An antibody Fv against an OsmC family protein

The target, an OsmC family protein from Enterobacteriaceae: MLVASAASCYVMTLAAMMDARKLPEADITVETTLTGVLDAGLRIAHDVHIVFDEKASAEEIQRVEVLVESADSACMVGNLLRKGGVEVTVQGHLSV

The starting antibody Fv: VH: QVQLQQWGAGLLKPSETLSLTCGVYGESFSGYYWSWVRQPPGKRLEWIGEISSSGSANYHPSLKSRVTISLDMSKNQFSLNLTSVTAADTAVYFCARLDLSPREGPYPWGQGTLVTVSS VL: DIQMTQSPSFVSASVGDRVTITCRASQGIGKNLAWYQQKPGKAPKLVIYAADKLESGVPSRFSGSGSGTEFTLTISSLQPEDFATYYCQHDVFQVSFGQGTKLEIK

The two are predicted to dock like this:
């Protein structure tokens, strides 16, 4: 449940950012994993896969690459988890 | 070095269309977003919109119905049209490269054009 | 939409002083923040990009720091040419500028 909430918040935040900037439609999927142990701390990692239409320009793709990081910073669920001592990370994989 | 030069008429009457052009010199237009910004006298900077080398434009919602940013790749230029102007549109208008995504410079600005809307 | 709030709105300082200007974003923006210097009648000039990267040709007395929602611009030893208005800017949802901080000579 926790992993699903974190993944949903992240994807919705990223999609909203892309829509606000009129960026090209892309297929966005996220694979979110929870690792670690209670004593050593918990970690949530987002592996984000974004597949662009062939028409996407280099500068549009580059902007989305930056938004992958920004969406993590803006995601409410992720930020609440960080306040609780959970490490949250994101890695983007962009392709055409 | 990269330079932006802008031109267009600076005196308008209400209901006219503001039209400005920005030329990009010393670097390729491609690979970047290019913006128009305005600053009313004594007030903060206001972003108007941007355009990519593919011709994709994005506008501030408050201006979206009146603004068009256009691209001419053959001349390395982009332009601003703002329709149905009023006194509230009086400002210094700038073209600029504001896109922070490349995380590298330069970030040039045009010299500015004072546009005054009077009766 | 992300609101950018600068503080203070005015700074009165002397040559040689250390000055810090703060910018707060209403939502996290990562490091997508720039600082601009604008003198009267002139176009703004970029000072800092990516929150903490110095633009080429800008003196090393300027520095930036922060990420997420809280950012600072610091001038370690003011020079006469540093008296200007400073703006922060982000470009996450759309481009937005802070209201400005006017730095005046004391």
């Amino acid at each position: 449940m926790l992993v699903a909430s974190a993944a949903s918040c992240y994807v919705m935040t990223l999609a909203a950012m892309m829509d606000a900037r009129k960026l090209p439609e892309a297929d966005i999927t996220v694979e979110t994993t929870l690792t670690g142990v209670l004593d050593a701390g918990l970690r949530i990692a987002h592996d984000v896969h974004i597949v662009f239409d062939e028409k996407a320009s280099a500068e549009e793709i580059q902007r989305v690459e930056v938004l992958v990081e920004s969406a993590d910073s803006a995601c409410m669920v992720g930020n609440l988890l960080r306040k609780g001592g959970v490490e949250v990370t994101v890695q983007g994989h962009l392709s055409v | 070095q990269v330079q932006l030069q802008q031109w267009g008429a600076g005196l308008l009457k209400p209901s006219e269309t503001l039209s400005l052009t920005c030329g990009v010199y010393g670097e390729s237009f491609s690979g970047y977003y290019w913006s128009w910004v305005r600053q009313p006298p004594g007030k903060r900077l206001e972003w108007i919109g941007e355009i990519s080398s593919s011709g994709s434009a994005n506008y501030h919602p408050s201006l979206k119905s009146r603004v068009t940013i256009s691209l001419d790749m053959s001349k390395n230029q982009f332009s601003l049209n703002l329709t149905s102007v009023t006194a509230a549109d009086t400002a210094v208008y700038f073209c600029a490269r504001l896109d922070l995504s490349p995380r590298e410079g330069p970030y040039p600005w045009g010299q500015g054009t004072l546009v005054t809307v009077s009766s | 939409d992300i609101q950018m709030t600068q503080s203070p709105s005015f700074v009165s300082a002397s040559v040689g002083d250390r000055v810090t200007i703060t910018c707060r974003a209403s939502q996290g923006i990562g490091k997508n923040l720039a600082w601009y210097q604008q003198k009267p009648g002139k176009a703004p000039k970029l000072v800092i990009y990516a929150a903490d990267k110095l633009e080429s040709g800008v003196p090393s007395r300027f520095s930036g720091s922060g990420s997420g929602t809280e950012f600072t611009l610091t001038i370690s030893s003011l020079q006469p040419e540093d008296f200007a208005t400073y703006y922060c800017q982000h470009d996450v949802f759309q481009v937005s500028f802070g209201q400005g901080t006017k730095l005046e000579i004391k």

The site is mostly helical. Target Glu59, Glu60, Gln62 and Arg63 face the heavy chain, while Ala16, Met17, Ala20, Val66, Ser70 and Ser73 face the light chain. Both chains reach target Arg21. Numbering runs sequentially along each chain, and every contact named for an antibody residue is on the target. All structures and binding outcomes here are computed predictions, not measurements.

The first candidate combines heavy-chain p.Gly31Met and p.Arg103Gln with light-chain p.Gly30Gln. Gly31 grazes Glu59, Arg103 forms a salt bridge with Glu69, and Gly30 hydrogen-bonds through the backbone to Ser73. The predicted outcome is a greatly destabilized complex. No reliable pose emerges, though losing the charge pair may contribute.

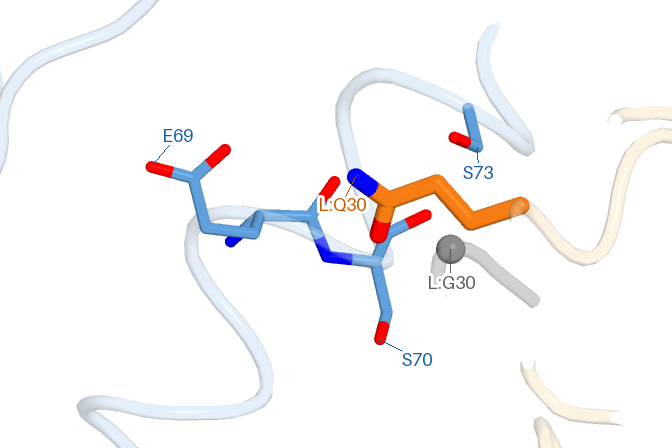
Light-chain p.Gly30Gln near target Glu69, Ser70 and Ser73, with the old residue gray, the new orange and the target blue. The close-ups each come from a single predicted structure, whose polar contacts are dashed; some don't hold up in repeat predictions, and the text doesn't count them.

Next come heavy-chain p.Gly31Tyr, p.Tyr33Arg and p.Ser56Lys. Gly31 grazes Glu59, Tyr33 packs against Glu59, Glu60 and Arg63, and Ser56 brushes Lys22 and Glu60. The prediction is that they weaken binding severely. The pose is uncertain, but the added positive charges could meet repulsion from target Arg63 and Lys22, despite the nearby glutamates.

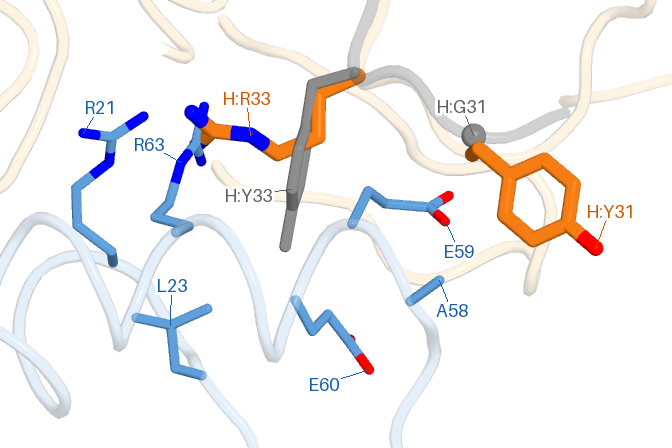
Heavy-chain p.Tyr33Arg and p.Gly31Tyr overlaid on the earlier pose, near target Glu59, Glu60 and Arg63.

Heavy-chain p.Tyr33Phe joins light-chain p.Asn32Leu and p.Asp91Pro. Tyr33 lies against Glu59, Glu60 and Arg63, Asn32 rests on Val66, and Asp91 makes a backbone hydrogen bond to Arg21. This candidate is expected to associate far less readily than the running best. It has no dependable pose; each mutation removes a polar group, and proline may also distort CDR-L3.

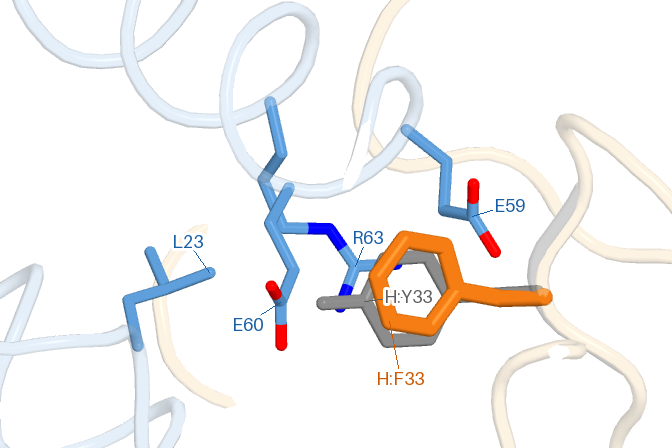
Heavy-chain p.Tyr33Phe overlaid on the earlier pose, near target Glu59, Glu60 and Arg63.

Another candidate pairs heavy-chain p.Leu98Ile with light-chain p.Gly30Tyr and p.Gln94Asp. Leu98 has no steady contact, Gly30 has its backbone bond to Ser73, and Gln94 skims Arg21. With these, the modelled complex seems more tightly bound, and this becomes the running best. Tyr30 keeps the bond and adds packing on Glu69, while Asp94 brings negative charge near Arg21 but still only skims it. Either could help, as could Ile98 indirectly.

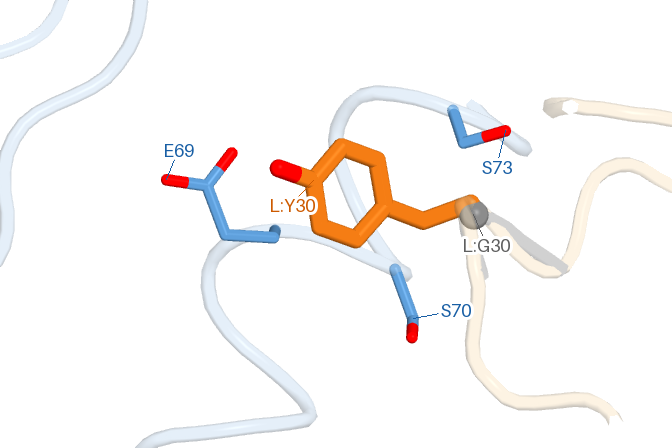
Light-chain p.Gly30Tyr near target Glu69, Ser70 and Ser73.

Light-chain p.Gly28Leu, p.Tyr30Pro and p.Asp91Gly follow. Gly28 brushes Ser70, Ser73 and Ala74, Tyr30 contacts Glu69 and Ser73, and Asp91 bonds to Arg21. The forecast: little change in binding, so the running best stays. Leu28 packs on Ala74, Pro30 on Met17, Ser70 and Ala74, and Gly91 retains the backbone bond. Heavy-chain Leu100 gains packing on Arg63 and Leu67, but heavy-chain Asp99 loses its salt bridge to Arg63 and Ser101 its packing. Nonpolar gains plausibly offset the losses.

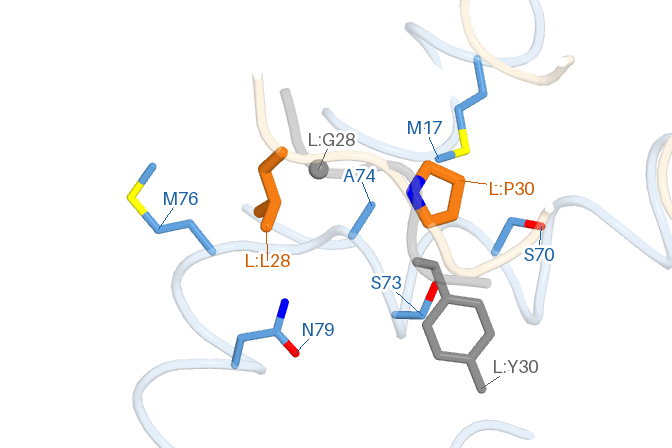
Light-chain p.Tyr30Pro and p.Gly28Leu near target Met17, Ser70 and Ala74, with the old binder overlaid on the new pose.

Heavy-chain p.Gly31Asn accompanies light-chain p.Gly28Arg and p.Tyr30Phe. Gly31 grazes Glu59, Gly28 skims Ser70, Ser73 and Ala74, and Tyr30 contacts Glu69 and Ser73. Together they are predicted to destabilize the complex. Asn31 and Arg28 gain hydrogen bonds to Glu59 and Ser73 respectively, while Phe30 packs on Glu69 and Ser73 without the backbone bond. Light-chain Asp91 loses Arg21, and light-chain Val92 loses Met17 and Ser70, suggesting that gains at the rim cost CDR-L3 its seating.

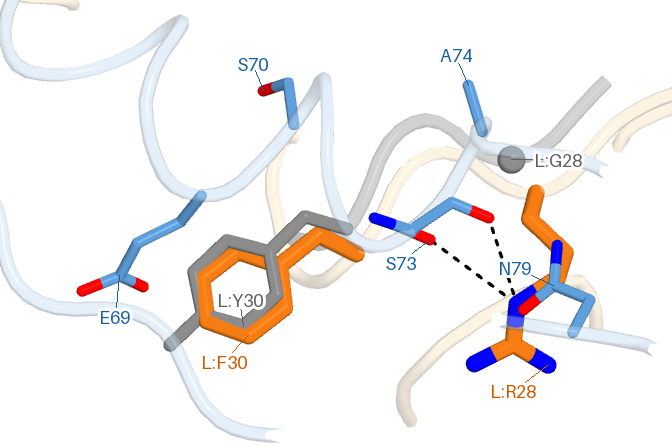
Light-chain p.Tyr30Phe and p.Gly28Arg near target Glu69, Ser73 and Ala74.

Now take light-chain p.Gly28Glu, p.Tyr30His and p.Asp94Thr. Gly28 lies lightly against Ser70, Ser73 and Ala74, Tyr30 meets Glu69 and Ser73, and Asp94 skims Arg21. The computed expectation is much weaker binding. No pose is trustworthy, although adding an acid on target Glu69's side and removing one near Arg21 could both be unfavorable.

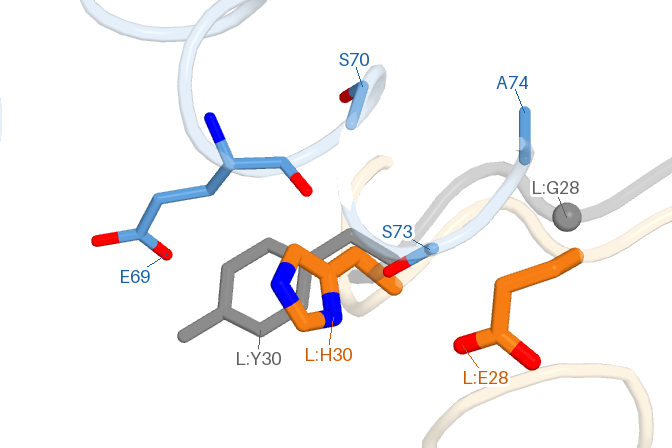
Light-chain p.Tyr30His and p.Gly28Glu near target Glu69, Ser70 and Ser73.

Heavy-chain p.Ser56Thr alters a residue that brushes Lys22 and Glu60. The candidate is predicted to associate about as readily as the running best, and is not kept. Thr56 makes the same faint contacts, and heavy-chain Ser54 gains a hydrogen bond to Glu60. The extra methyl group apparently has little to pack against.

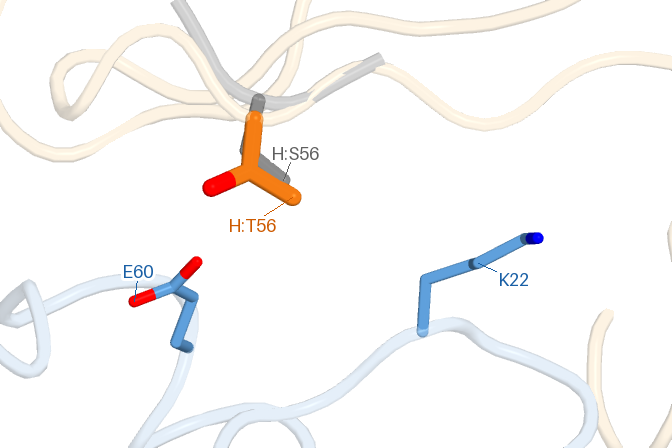
Heavy-chain p.Ser56Thr near target Lys22 and Glu60.

Light-chain p.Phe93Met replaces a ring that packs on Ala16, Met17 and Ala20. With it, the modelled complex seems more tightly bound, giving a new running best. Met93 touches the same residues, so the contacts alone do not explain the gain. A flexible, unbranched side chain may fit this nonpolar helix face better than a rigid ring.

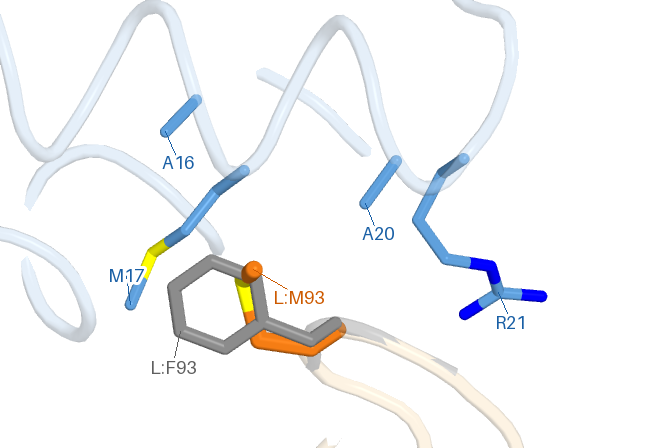
Light-chain p.Phe93Met near target Ala16, Met17 and Ala20.

Heavy-chain p.Ser52Arg and p.Ser101Ile come with light-chain p.Gly28Arg. Ser52 packs on Glu59, Ser101 on Gln62, Arg63 and Val66, and Gly28 now grazes Met17 as well as Ser70, Ser73 and Ala74. The prediction: a far worse binder. No credible pose results, perhaps because larger side chains crowd the spaces the serines occupy.

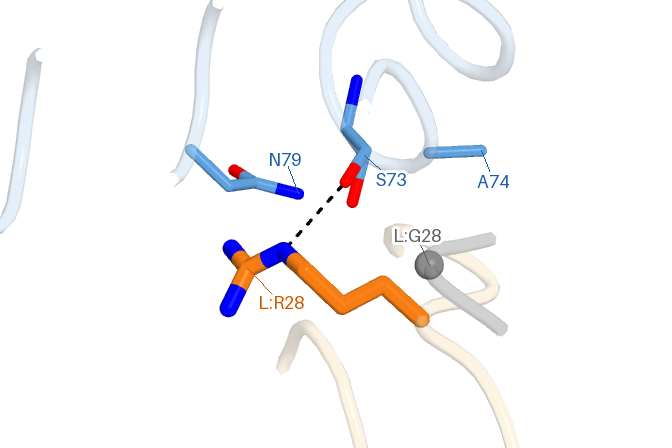
Light-chain p.Gly28Arg near target Ser73, Ala74 and Asn79.

The next candidate has heavy-chain p.Ser54Asp and p.Arg103Thr with light-chain p.Tyr30Arg. Ser54 skims Glu59 and Glu60, Arg103 by now only brushes Val66, and Tyr30 contacts Glu69 and Ser73. The computed outcome is a sharply destabilized complex. The pose is unresolved, so repulsion between Asp54 and the target glutamates is only one possible cause.

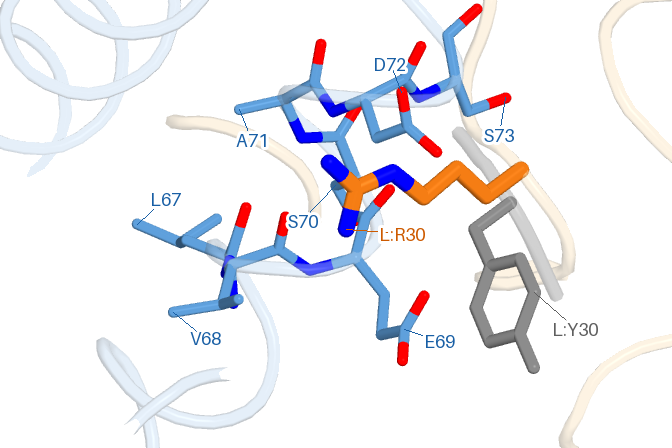
Light-chain p.Tyr30Arg overlaid on the earlier pose, near target Glu69, Ser70 and Ser73.

Consider heavy-chain p.Gly31Thr and p.Ser101Lys with light-chain p.Gly28Pro. Gly31 grazes Glu59, Ser101 packs on Gln62, Arg63 and Val66, and Gly28 skims Met17, Ser70, Ser73 and Ala74. They are expected to weaken binding greatly. There is no reliable pose, but Lys101 would put bulk and like charge beside target Arg63, and replacing the glycines may strain their loops.

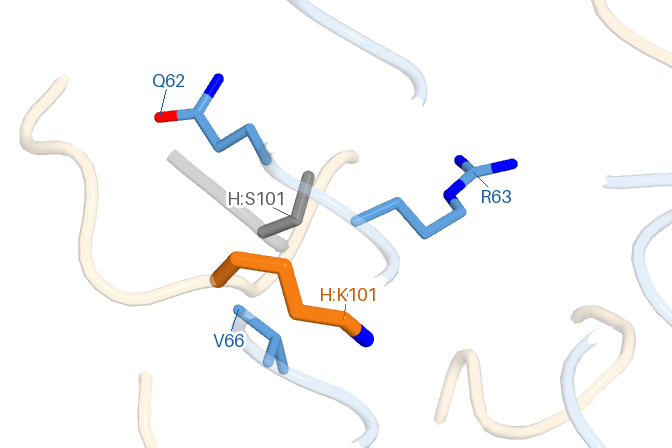
Heavy-chain p.Ser101Lys overlaid on the earlier pose, near target Gln62, Arg63 and Val66.

Heavy-chain p.Asp99Glu is combined with light-chain p.Asp91Leu and p.Asp94Asn. Asp99 forms a salt bridge with Arg63, Asp91 bonds to Arg21, and Asp94 skims it. This candidate is predicted to associate much less readily than the running best. Its pose is uncertain; removing two acids and lengthening another may spoil the match to the target arginines.

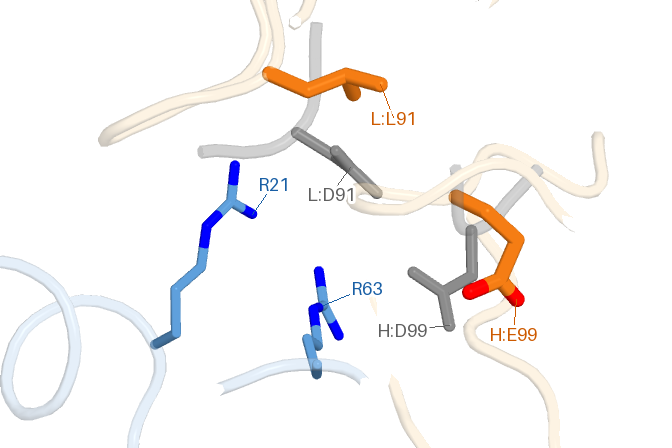
Light-chain p.Asp91Leu and heavy-chain p.Asp99Glu near target Arg21 and Arg63.

Heavy-chain p.Tyr32Asn and p.Tyr33Asn arrive with light-chain p.Val92His. Tyr32 grazes Glu59, Tyr33 packs on Glu59, Glu60 and Arg63, and Val92 on Met17 and Ser70. With these, the modelled complex seems far more loosely bound. No convincing pose appears, possibly because Asn33 covers less surface and polar His92 suits target Met17 poorly.

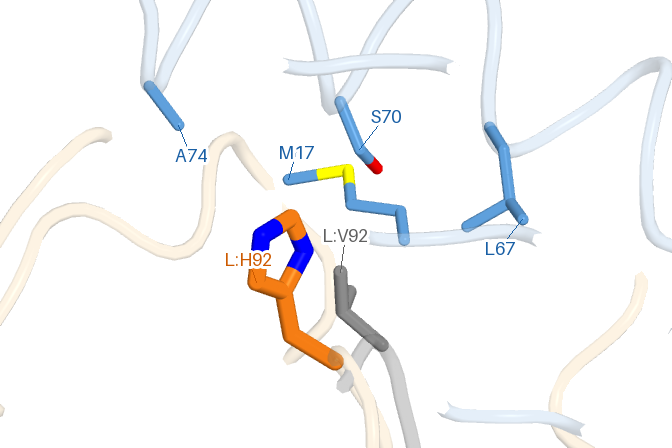
Light-chain p.Val92His overlaid on the earlier pose, near target Met17, Leu67 and Ser70.

Then come light-chain p.Tyr30Ser, p.Val92Ile and p.Met93Phe. Tyr30 contacts Glu69 and Ser73, Val92 packs on Met17 and Ser70, and Met93 on Ala16, Met17 and Ala20. The forecast: essentially no change in binding, and the running best stands. Ser30 keeps those contacts and adds a hydrogen bond to Glu69, Ile92 additionally reaches Leu67, and Phe93 covers the same patch. The additions may compensate for giving up methionine.

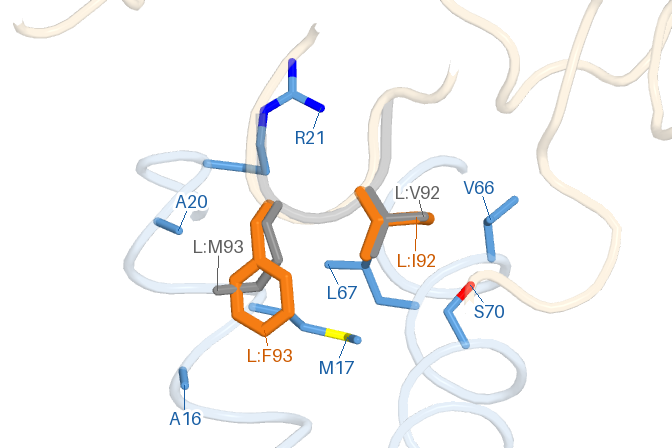
Light-chain p.Val92Ile and p.Met93Phe near target Ala16, Met17, Ala20 and Leu67.

Another candidate carries heavy-chain p.Ser56Thr, p.Pro102Leu and p.Gly105Ala. Ser56 brushes Lys22 and Glu60, Pro102 packs on Gln62, and Gly105 has no steady contact. They are predicted to stabilize the complex, and all pass into the running best. Thr56 and Leu102 touch the target only faintly and Ala105 has no steady contact, yet heavy-chain Ser101 gains a hydrogen bond to Gln62 and light-chain Asp91 a salt bridge to Arg63. Since Thr56 alone did little earlier, a reshaped CDR-H3 is the likelier explanation.

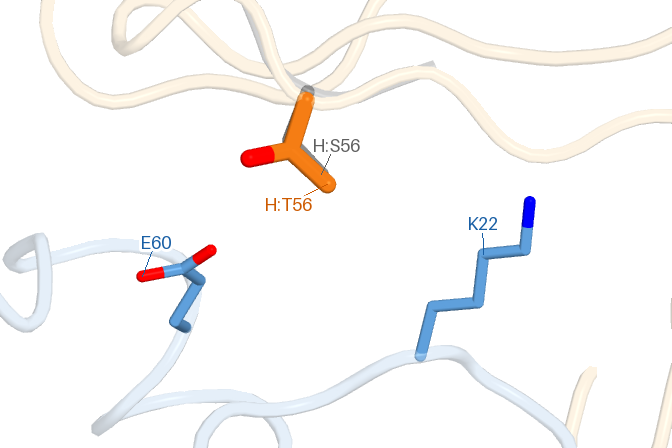
Heavy-chain p.Ser56Thr near target Lys22 and Glu60.

Heavy-chain p.Tyr32Arg, p.Ser53Asp and p.Ser54Ala come next. Tyr32 grazes Glu59, Ser53 hydrogen-bonds to it through backbone and side chain, and Ser54 skims Ser57, Glu59 and Glu60. The prediction is that binding stays about the same, so none is kept. Arg32 and Ala54 make only faint contact, Asp53 puts like charge beside Glu59, and light-chain Asp91 loses its salt bridge. New hydrogen bonds from heavy-chain Ser52 to Glu59 and heavy-chain Asn58 to the Arg21 backbone may balance this.

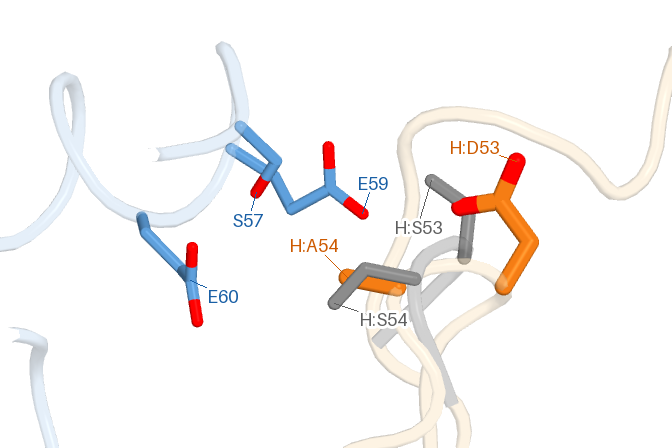
Heavy-chain p.Ser53Asp and p.Ser54Ala near target Ser57, Glu59 and Glu60.

The overall best carries heavy-chain p.Ser56Thr, p.Leu98Ile, p.Pro102Leu and p.Gly105Ala with light-chain p.Gly30Tyr, p.Phe93Met and p.Gln94Asp. It is predicted to bind far better than the start, with a confidently modelled interface.

Its sequence: VH: QVQLQQWGAGLLKPSETLSLTCGVYGESFSGYYWSWVRQPPGKRLEWIGEISSSGTANYHPSLKSRVTISLDMSKNQFSLNLTSVTAADTAVYFCARIDLSLREAPYPWGQGTLVTVSS VL: DIQMTQSPSFVSASVGDRVTITCRASQGIYKNLAWYQQKPGKAPKLVIYAADKLESGVPSRFSGSGSGTEFTLTISSLQPEDFATYYCQHDVMDVSFGQGTKLEIK

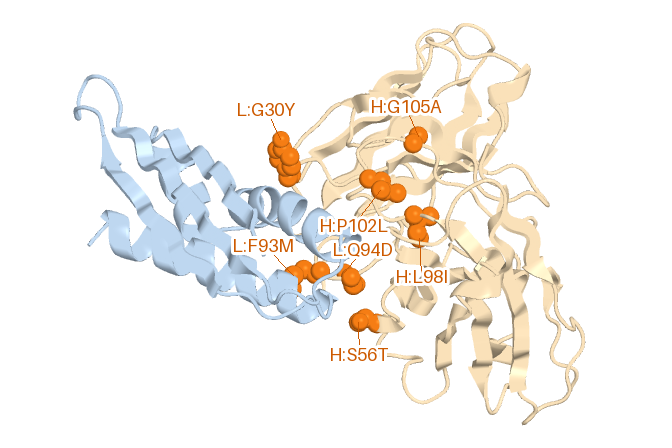
The final complex, with the target pale blue, the binder pale orange and side chains that differ from the start as orange spheres.

The predictions favor acids facing target Arg21 and Arg63, supplied by heavy-chain Glu50 and Asp99 and light-chain Asp91, although one rearranged interface tolerates glycine at 91. Around target Glu59 and Gln62, they favor heavy-chain Tyr33 for packing and small hydroxyl-bearing residues at heavy-chain 52, 53 and 101. The nonpolar patch of target Ala16, Met17 and Ala20 suits light-chain Met93, the only gain isolated to one mutation, beside valine or isoleucine at 92. Light-chain 30 packs on target Glu69 with tyrosine, and accepts serine or proline alongside other changes.

The predictions disfavor combinations that replace heavy-chain Tyr33 or Gly31, enlarge heavy-chain Ser101, add positive charge near target Arg63, or put charge at light-chain 28. Those cautions all rest on grouped mutations, so no single substitution can take the blame.